# A minibinder on the helical face of a bacterial thermonuclease

The binder covers a surface of a bacterial thermonuclease family protein where two helices and their adjoining loops form a partly nonpolar patch, bordered by charged side chains and an acidic tail.

Target sequence: KKQHGTVGYVFDGDTLRLRGGQESRLRLWGVDAPEKDEAGFQEAKIALESIALNRKITFIEIDQDRYGRTVARVFLSDGREVNRMMIESGTAKEYRRFSKGFYSWDTD

Starting minibinder, 91 residues: MAKFKIKGVFSPNNPDGKYKKGEKGDAVVWLARETSSGKEVQYIALIKDPDKFLSLSDEEKVAAAIEQIRKSPPKNKNQKRLLKEYDKLKQ

Predicted complex (target, then binder):
């Protein structure tokens, strides 16, 4: 089921918030970005901002965590998947516990 | 070079906006490679002299992004494949 929103804030390389008064965060399914105190934090945050901040996105909810965050696959208006871009670009790692290698496909 | 193209050059100071000549800081550059099956894989490079980068030809921009990725260990398997495929064109 596709849902839509515009990204209003990026917390780090795997978590963002949509505009519109709902305070829930959107977590990129399968993406393990550096934490605030880890090397690469700013690079991952900036990468996600460069492709998604202030832009309309489509997302597909995969899960909801204990704190009410929607865990989702997120797509740009041109169809590119943000989750995959963050992992393939090298700014984040695949969180294999949840995605089980979904983003580890052979590119040829 | 149709297999490789620059998808965007973004500002670190206005990350939702395109990089503009004269800005301070590195540019966030997205590079795409088209696979043999027609899919696109995308890669990021942080380019330290973005005004010079913007003046380059399309082929030179791709080469600069590739070189930045080559210099930035560690690399995942998608980045390793990118470098292998680019090097085939330079034979």
């Amino acid at each position: 089921k596709k849902q839509h929103g515009t990204v209003g804030y990026v917390f780090d390389g795997d978590t963002l918030r949509l505009r519109g008064g709902q305070e829930s965060r959107l977590r990129l399914w399968g993406v393990d970005a550096p934490e605030k105190d880890e090397a690469g934090f700013q690079e991952a945050k900036i990468a996600l901002e460069s492709i998604a901040l202030n832009r309309k996105i489509t997302f597909i909810e995969i899960d909801q965590d204990r704190y009410g965050r929607t865990v989702a696959r997120v797509f740009l208006s041109d169809g590119r998947e943000v989750n995959r871009m963050m992992i393939e670009s090298g700014t984040a790692k695949e969180y294999r516990r949840f995605s089980k290698g979904f983003y580890s496909w052979d590119t040829d | 070079m149709a297999k490789f193209k620059i998808k965007g050059v973004f500002s670190p100071n206005n990350p939702d906006g395109k990089y503009k000549k004269g800005e301070k800081g590195d540019a966030v550059v997205w590079l795409a490679r088209e696979t043999s099956s027609g899919k696109e894989v995308q890669y990021i490079a942080l380019i330290k002299d973005p005004d010079k980068f913007l003046s380059l030809s399309d082929e030179e921009k791709v080469a600069a992004a590739i070189e930045q990725i080559r210099k930035s260990p560690p690399k995942n398997k998608n980045q390793k494949r990118l470098l292998k495929e680019y090097d085939k064109l330079k034979q």

All structures here are modeled, and every verdict on binding is a prediction from those models, not a measurement.

At the start, Val28, Trp30, Ile44 and Leu46 project from the binder's strands onto the target helix bearing Glu43 to Ile51. The binder's third helix and the loop before it meet the other target helix, around Glu88 and Ser89. Each mutant is made from the best design so far, called the parent, and its substitutions are carried forward only if it improves on that parent.

## The central patch and its flanking loops

The Phe10→Leu + Trp30→Glu + Lys39→Phe mutant is predicted to bind the target worse. In the parent, Trp30 rests against target Ala47, Ile51, Met85 and Ser89 and hydrogen-bonds to Ser50. The binder's Phe10 touches that same Ser50, and its Lys39 meets target Trp105. The mutant cannot be placed reliably, so its contacts are unknown, but a carboxylate seems a poor replacement for an indole in such nonpolar surroundings.

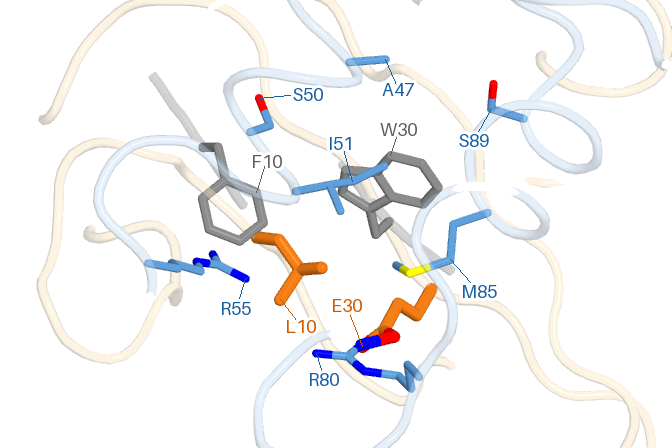
Trp30→Glu and Phe10→Leu near target Ala47, Ser50 and Ile51, with old side chains gray, new ones orange and target residues blue. The close-ups each come from a single predicted structure, whose polar contacts are dashed; the text counts only contacts that most of the models share.

The Asn76→Leu + Gln79→Leu mutant is modeled as a worse binder than the parent. Asn76 hydrogen-bonds to the target backbone at Ile87 and Glu88, and the binder's Gln79 does so at target Ser89. Leucine side chains cannot make these bonds, though without a dependable model of the complex the cause stays open.

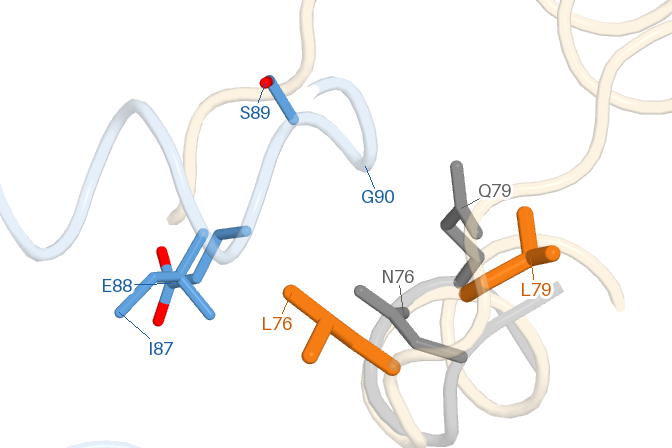
Asn76→Leu and Gln79→Leu beside target Ile87, Glu88, Ser89 and Gly90.

Against the parent, Phe10→Gln + Pro15→Arg is predicted to leave a poorer binder. Phe10 lies against target Ser50, while Pro15 has no consistent partner. No clear binding mode emerges; losing the aromatic ring or loosening the proline's loop could each contribute.

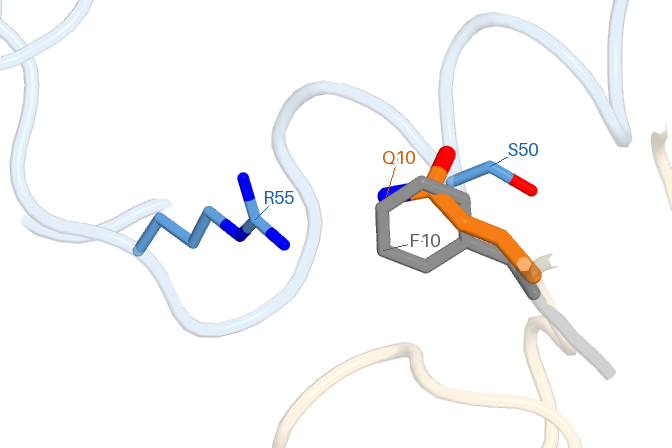
Phe10→Gln beside target Ser50 and Arg55.

Engineered into the parent, Asp16→His + Asn76→Leu greatly tightens predicted binding, and this mutant becomes the parent. Asp16 only grazes target Asn54 and Arg55, whereas His16 lies against Arg55 and hydrogen-bonds both to it and to the target backbone at Ser50 and Leu53. An imidazole offers a flat face along with donor and acceptor atoms, which may suit this helix end. Leu76 trades the asparagine's hydrogen bonds for packing along target Gly90 to Lys93.

The whole binder also shifts. Trp30, Ser36 and Tyr43 gain packing against target Ser50, Asp108 and Ser89, respectively. Phe10 leaves target Ser50, Trp30 leaves target Met85, and Arg33 loses its salt bridge to target Asp108. Neither substitution can be credited alone.

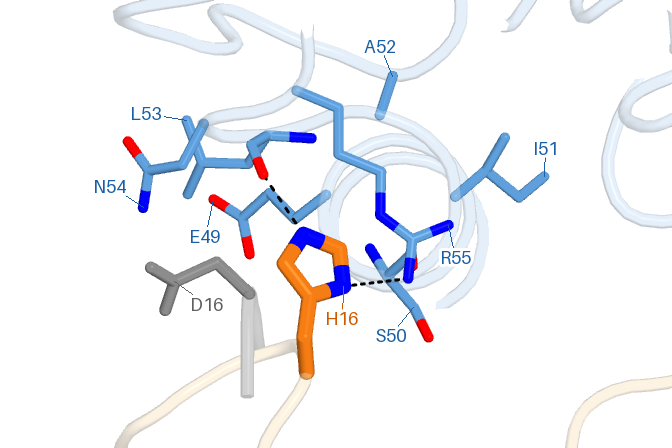
Asp16→His among target Ser50, Leu53, Asn54 and Arg55.

## The acidic tail and the rim

In comparison to the parent, the binder carrying Ser36→His + Gln79→Leu shows a large loss of predicted affinity. Ser36 sits against target Asp108 and hydrogen-bonds to it, while Gln79 touches target Gly90. The mutant's position is uncertain, but a histidine ring may not fit where the small hydroxyl does.

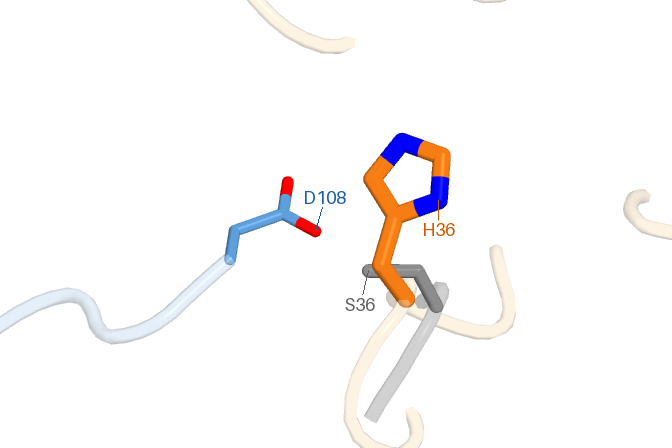
Ser36→His next to target Asp108.

If Arg33→Gln + Ser36→Glu + Ser72→Leu is made, the binder is expected to bind far worse. Arg33 only brushes target Asp108, as Ser72 does target Glu43. No reliable complex shows the new contacts, but removing a positive charge and adding a negative one beside target Asp108 plausibly repels the tail.

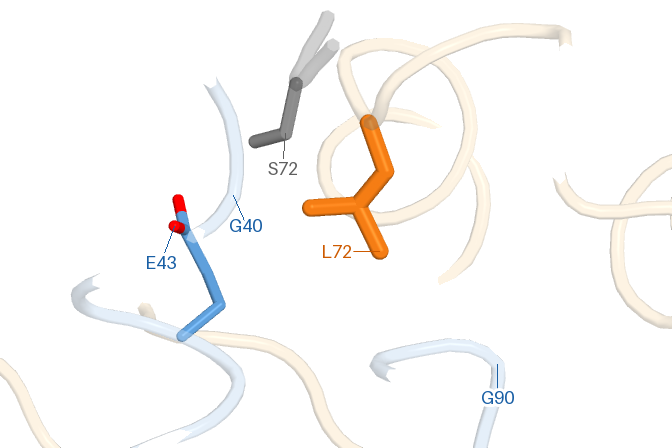
Ser72→Leu near target Gly40, Glu43 and Gly90.

The His16→Asp + Ser72→Glu + Pro73→Phe mutant is predicted to bind the target far worse. It gives up the histidine's hydrogen bonds, puts a carboxylate near target Glu43, and replaces a proline resting on target Ala39. Any of these could matter, and the model settles on no arrangement that would distinguish them.

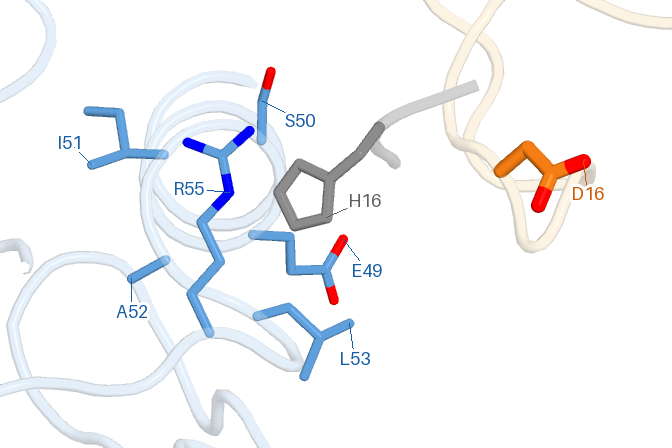
His16→Asp, overlaid on the parent's pose, near target Ser50, Leu53 and Arg55.

## The strands and the third helix

The Trp30→Ile + Asn78→Tyr mutant is modeled as a much worse binder than the parent. Trp30 spans target Ala47, Ser50, Ile51 and Ser89, and the binder's Asn78 hydrogen-bonds to the target backbone at Ile87 and Glu88. The new contacts are unresolved. Isoleucine lacks the indole's breadth and hydrogen-bond donor, and tyrosine may be too long to replace the amide.

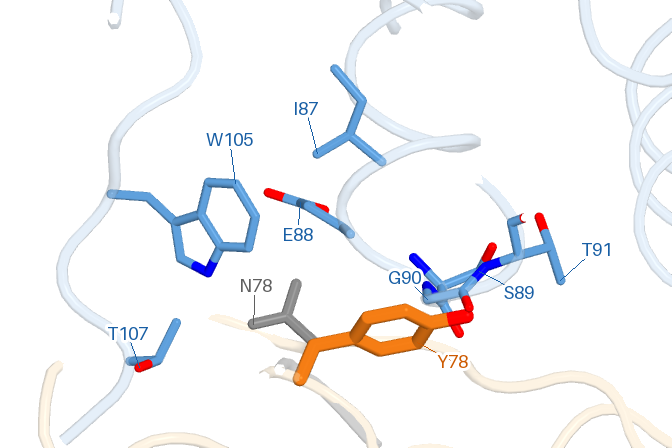
Asn78→Tyr, overlaid on the parent's pose, near target Ile87, Glu88 and Trp105.

Against the parent, Trp30→Tyr + Lys39→Arg + Pro74→Ala is predicted to leave a far poorer binder. Lys39 scarcely reaches target Asp106, and Pro74 leans on target Ala39. The mutant has no trustworthy placement. Even another aromatic ring may fail to reproduce tryptophan's fit and its bond to target Ser50, although the lost proline could also be responsible.

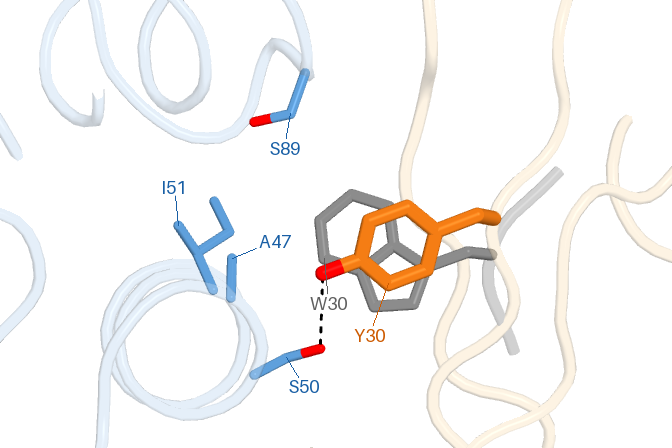
Trp30→Tyr among target Ala47, Ser50, Ile51 and Ser89.

Engineered into the parent, Tyr43→Met + Leu46→Ile + Arg81→Lys greatly loosens predicted binding. Tyr43 touches target Ser89, and the binder's Leu46 meets target Glu43 and Ile46. Its Arg81 hydrogen-bonds to the target backbone at Thr107 and Asp108. The mutant's geometry is uncertain, but these conservative exchanges still alter the chemistry: lysine lacks arginine's broad array of donors, and isoleucine branches nearer the backbone.

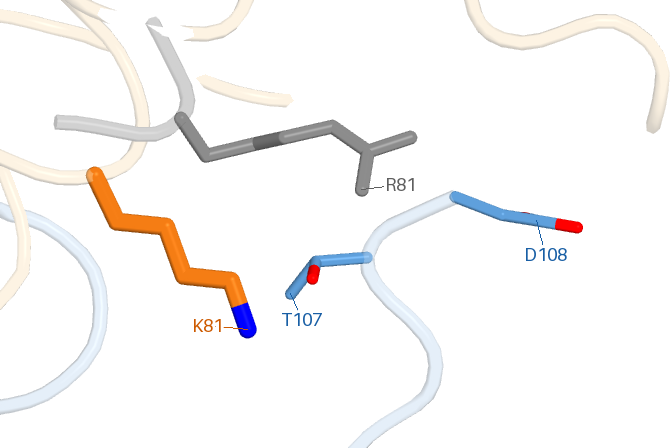
Arg81→Lys, overlaid on the parent's pose, beside target Thr107 and Asp108.

Compared with the parent, the binder carrying Tyr43→Arg + Leu46→Asp shows a large loss of computed affinity. It cannot be positioned with confidence. Aspartate would remove nonpolar contact with target Ile46 and bring a like charge toward target Glu43, a plausible double penalty.

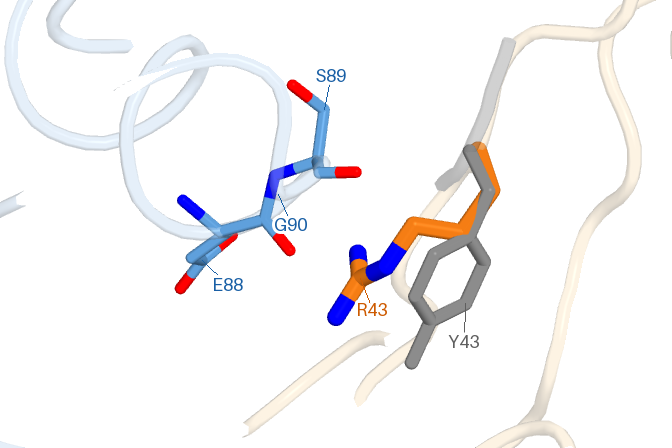
Tyr43→Arg, overlaid on the parent's pose, near target Glu88, Ser89 and Gly90.

If Ile44→Leu + Gln79→Leu is made, the binder is expected to bind better, and both substitutions enter the parent. Ile44 contacts target Ile46 and Ala47; Leu44 reaches target Glu43, Ala47 and Thr91, so its shape may better bridge the helix and the opposing loop. Leu79 touches target Gly90, as the glutamine does. Gln79→Leu also appears in two mutants with weaker predicted binding, so its own effect remains unclear.

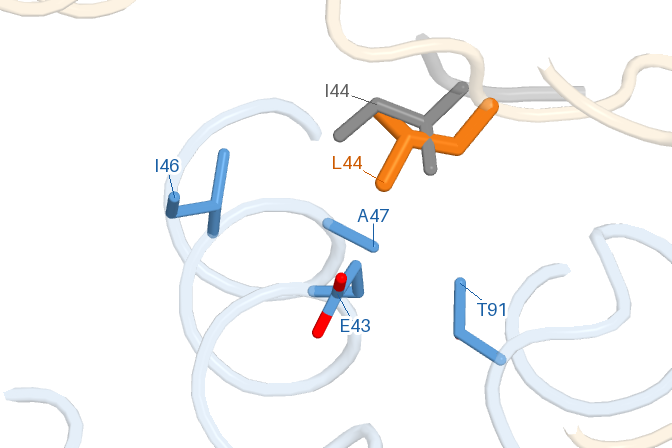
Ile44→Leu among target Glu43, Ile46, Ala47 and Thr91.

## Around target Glu88 and Trp105

The Ser37→Asn + Lys39→Tyr mutant is predicted to bind the target far worse. Neither residue at binder position 37 has a steady partner. Lys39 skims target Trp105, whereas Tyr39 lies against target Glu88 and hydrogen-bonds to it. Elsewhere, Leu44 loses contact with target Ala47. That may signal a disturbed center, but the contacts do not explain so large a decline.

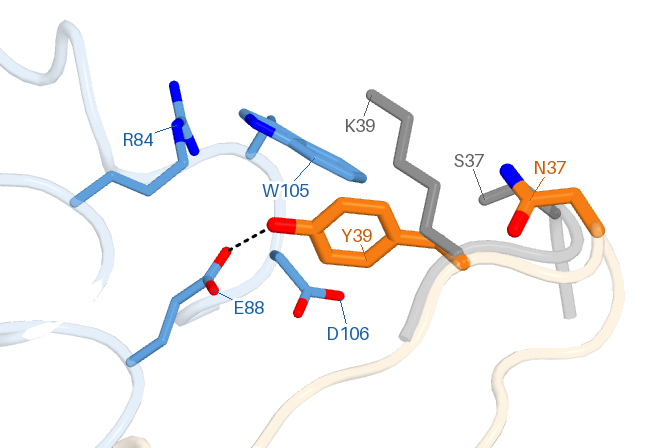
Lys39→Tyr and Ser37→Asn near target Arg84, Glu88, Trp105 and Asp106.

The Thr35→His + Tyr43→Glu mutant is modeled as a much worse binder than the parent. Thr35 makes only glancing contact with target Asp106, as Tyr43 does with target Glu88 and Ser89. With no dependable structure, repulsion between the new glutamate and target Glu88 is one possibility, and crowding by the histidine another.

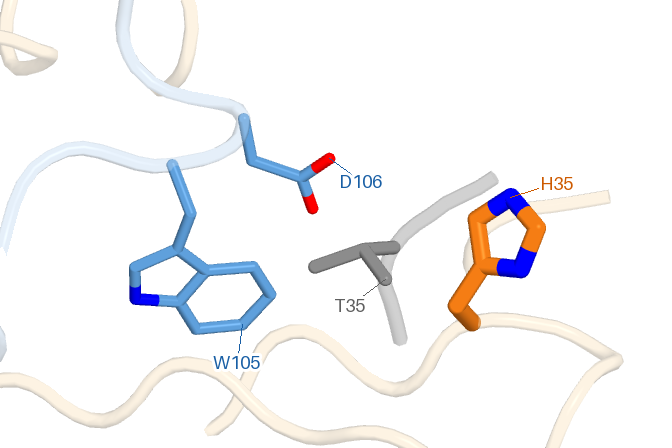
Thr35→His, overlaid on the parent's pose, beside target Trp105 and Asp106.

Against the parent, Tyr43→Met + Asn78→His is predicted to leave a poorer binder. Met43 settles against target Ser89, and Leu44 gains a main-chain hydrogen bond to that residue. His78 meets target Trp105 but lacks the asparagine's contact with target Glu88 and its bond to the backbone of target Ile87. Those losses may outweigh the gains.

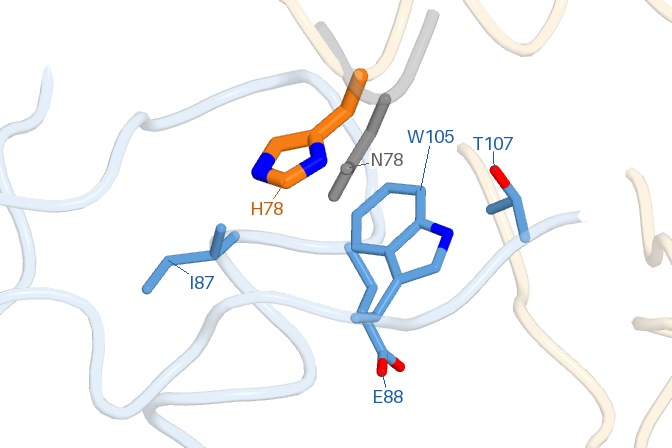
Asn78→His among target Ile87, Glu88, Trp105 and Thr107.

Engineered into the parent, Pro15→Ala + Val41→Tyr sharply weakens predicted binding. Pro15 lightly touches target Glu49 and Leu53, and Val41 sits against target Glu88. The mutant's contacts are undetermined. Tyrosine may overfill the valine's space, while alanine may relax the loop that presents His16.

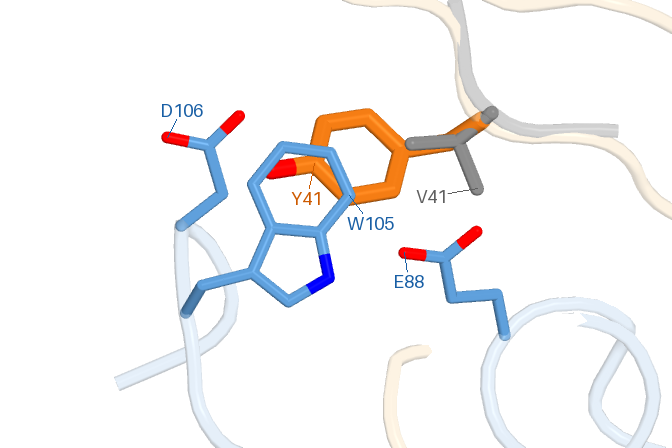
Val41→Tyr, overlaid on the parent's pose, near target Glu88, Trp105 and Asp106.

## The loops beyond the target helices

Compared with the parent, the binder carrying Ser37→Gly + Leu76→Gly + Leu79→Asn shows a gain in predicted affinity and becomes the parent. Gly37 now grazes target Asp108. The packing of Leu76 against target Gly90, Ala92 and Lys93 dwindles to a faint contact with Lys93, and Asn79 only brushes target Ser89 and Gly90. Meanwhile, the backbone of Leu44 gains a hydrogen bond to that of target Ser89. Smaller side chains may let the strand seat better, though the Tyr43→Met + Asn78→His mutant shows that this bond does not guarantee improvement.

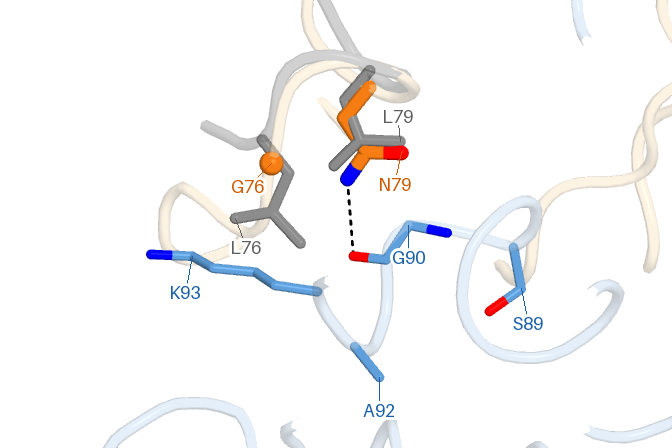
Leu76→Gly and Leu79→Asn beside target Ser89, Gly90, Ala92 and Lys93.

If His16→Glu + Lys39→Arg is made, the binder is expected to bind worse. Glu16 hydrogen-bonds to target Asn54 but loses the histidine's bonds to target Ser50, Leu53 and Arg55. Arg39, replacing a lysine with no steady partner, forms a salt bridge with target Glu88 and touches target Asp106. Pro15 gains contact with target Ser50, while Leu44 loses target Ala47. The new interactions apparently fail to repay those lost.

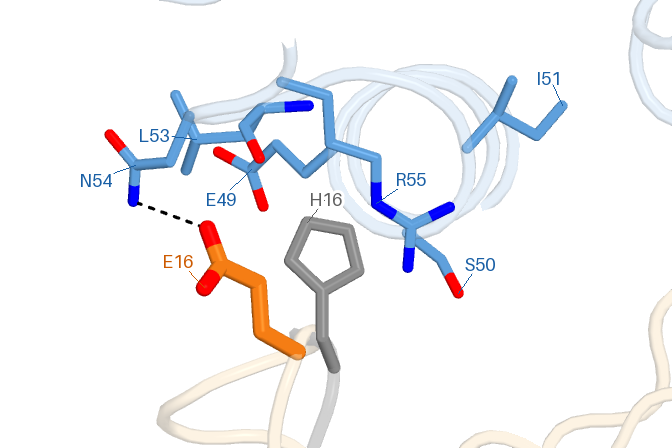
His16→Glu near target Ser50, Leu53, Asn54 and Arg55.

## The interface as a whole

The best design overall carries Asp16→His + Ser37→Gly + Ile44→Leu + Asn76→Gly + Gln79→Asn. It is predicted to bind far better than the start, with a confidently modeled interface.

Final sequence: MAKFKIKGVFSPNNPHGKYKKGEKGDAVVWLARETSGGKEVQYLALIKDPDKFLSLSDEEKVAAAIEQIRKSPPKGKNNKRLLKEYDKLKQ

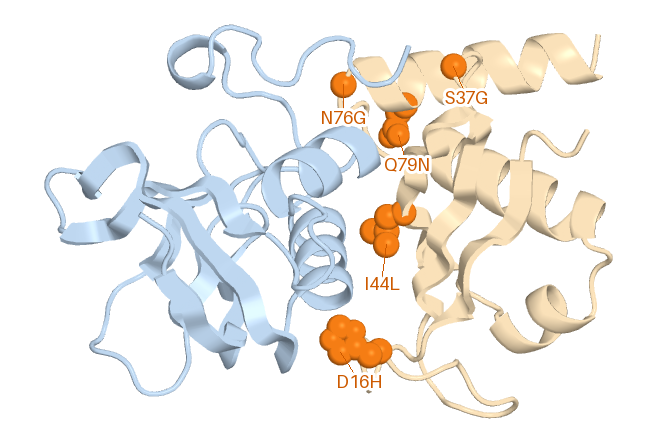
The final complex, with the target pale blue, the binder pale orange and side chains that differ from the start as orange spheres.

Because every mutant combines substitutions, preferences at single positions are inferences. The predictions favor a nonpolar center: tryptophan at binder position 30, spanning both target helices and bonding to target Ser50, with Val28, Leu44 and Leu46 covering target Glu43, Ile46 and Ala47. Around it they favor histidine at binder position 16, bonding to the helix end and target Arg55, and the compact Val41 and Asn78 against target Glu88. Binder positions 37, 76 and 79 need no large side chain.

The predictions disfavor mutants that replace Trp30, enlarge Val41 or Asn78, exchange His16 for an acid, or bring carboxylates toward target Glu43, Glu88 or Asp108. They also favor preserving the center over adding bonds at the rim: both mutants that gain a bond from binder position 39 to target Glu88 lose the contact between Leu44 and target Ala47, and both are predicted to bind more weakly.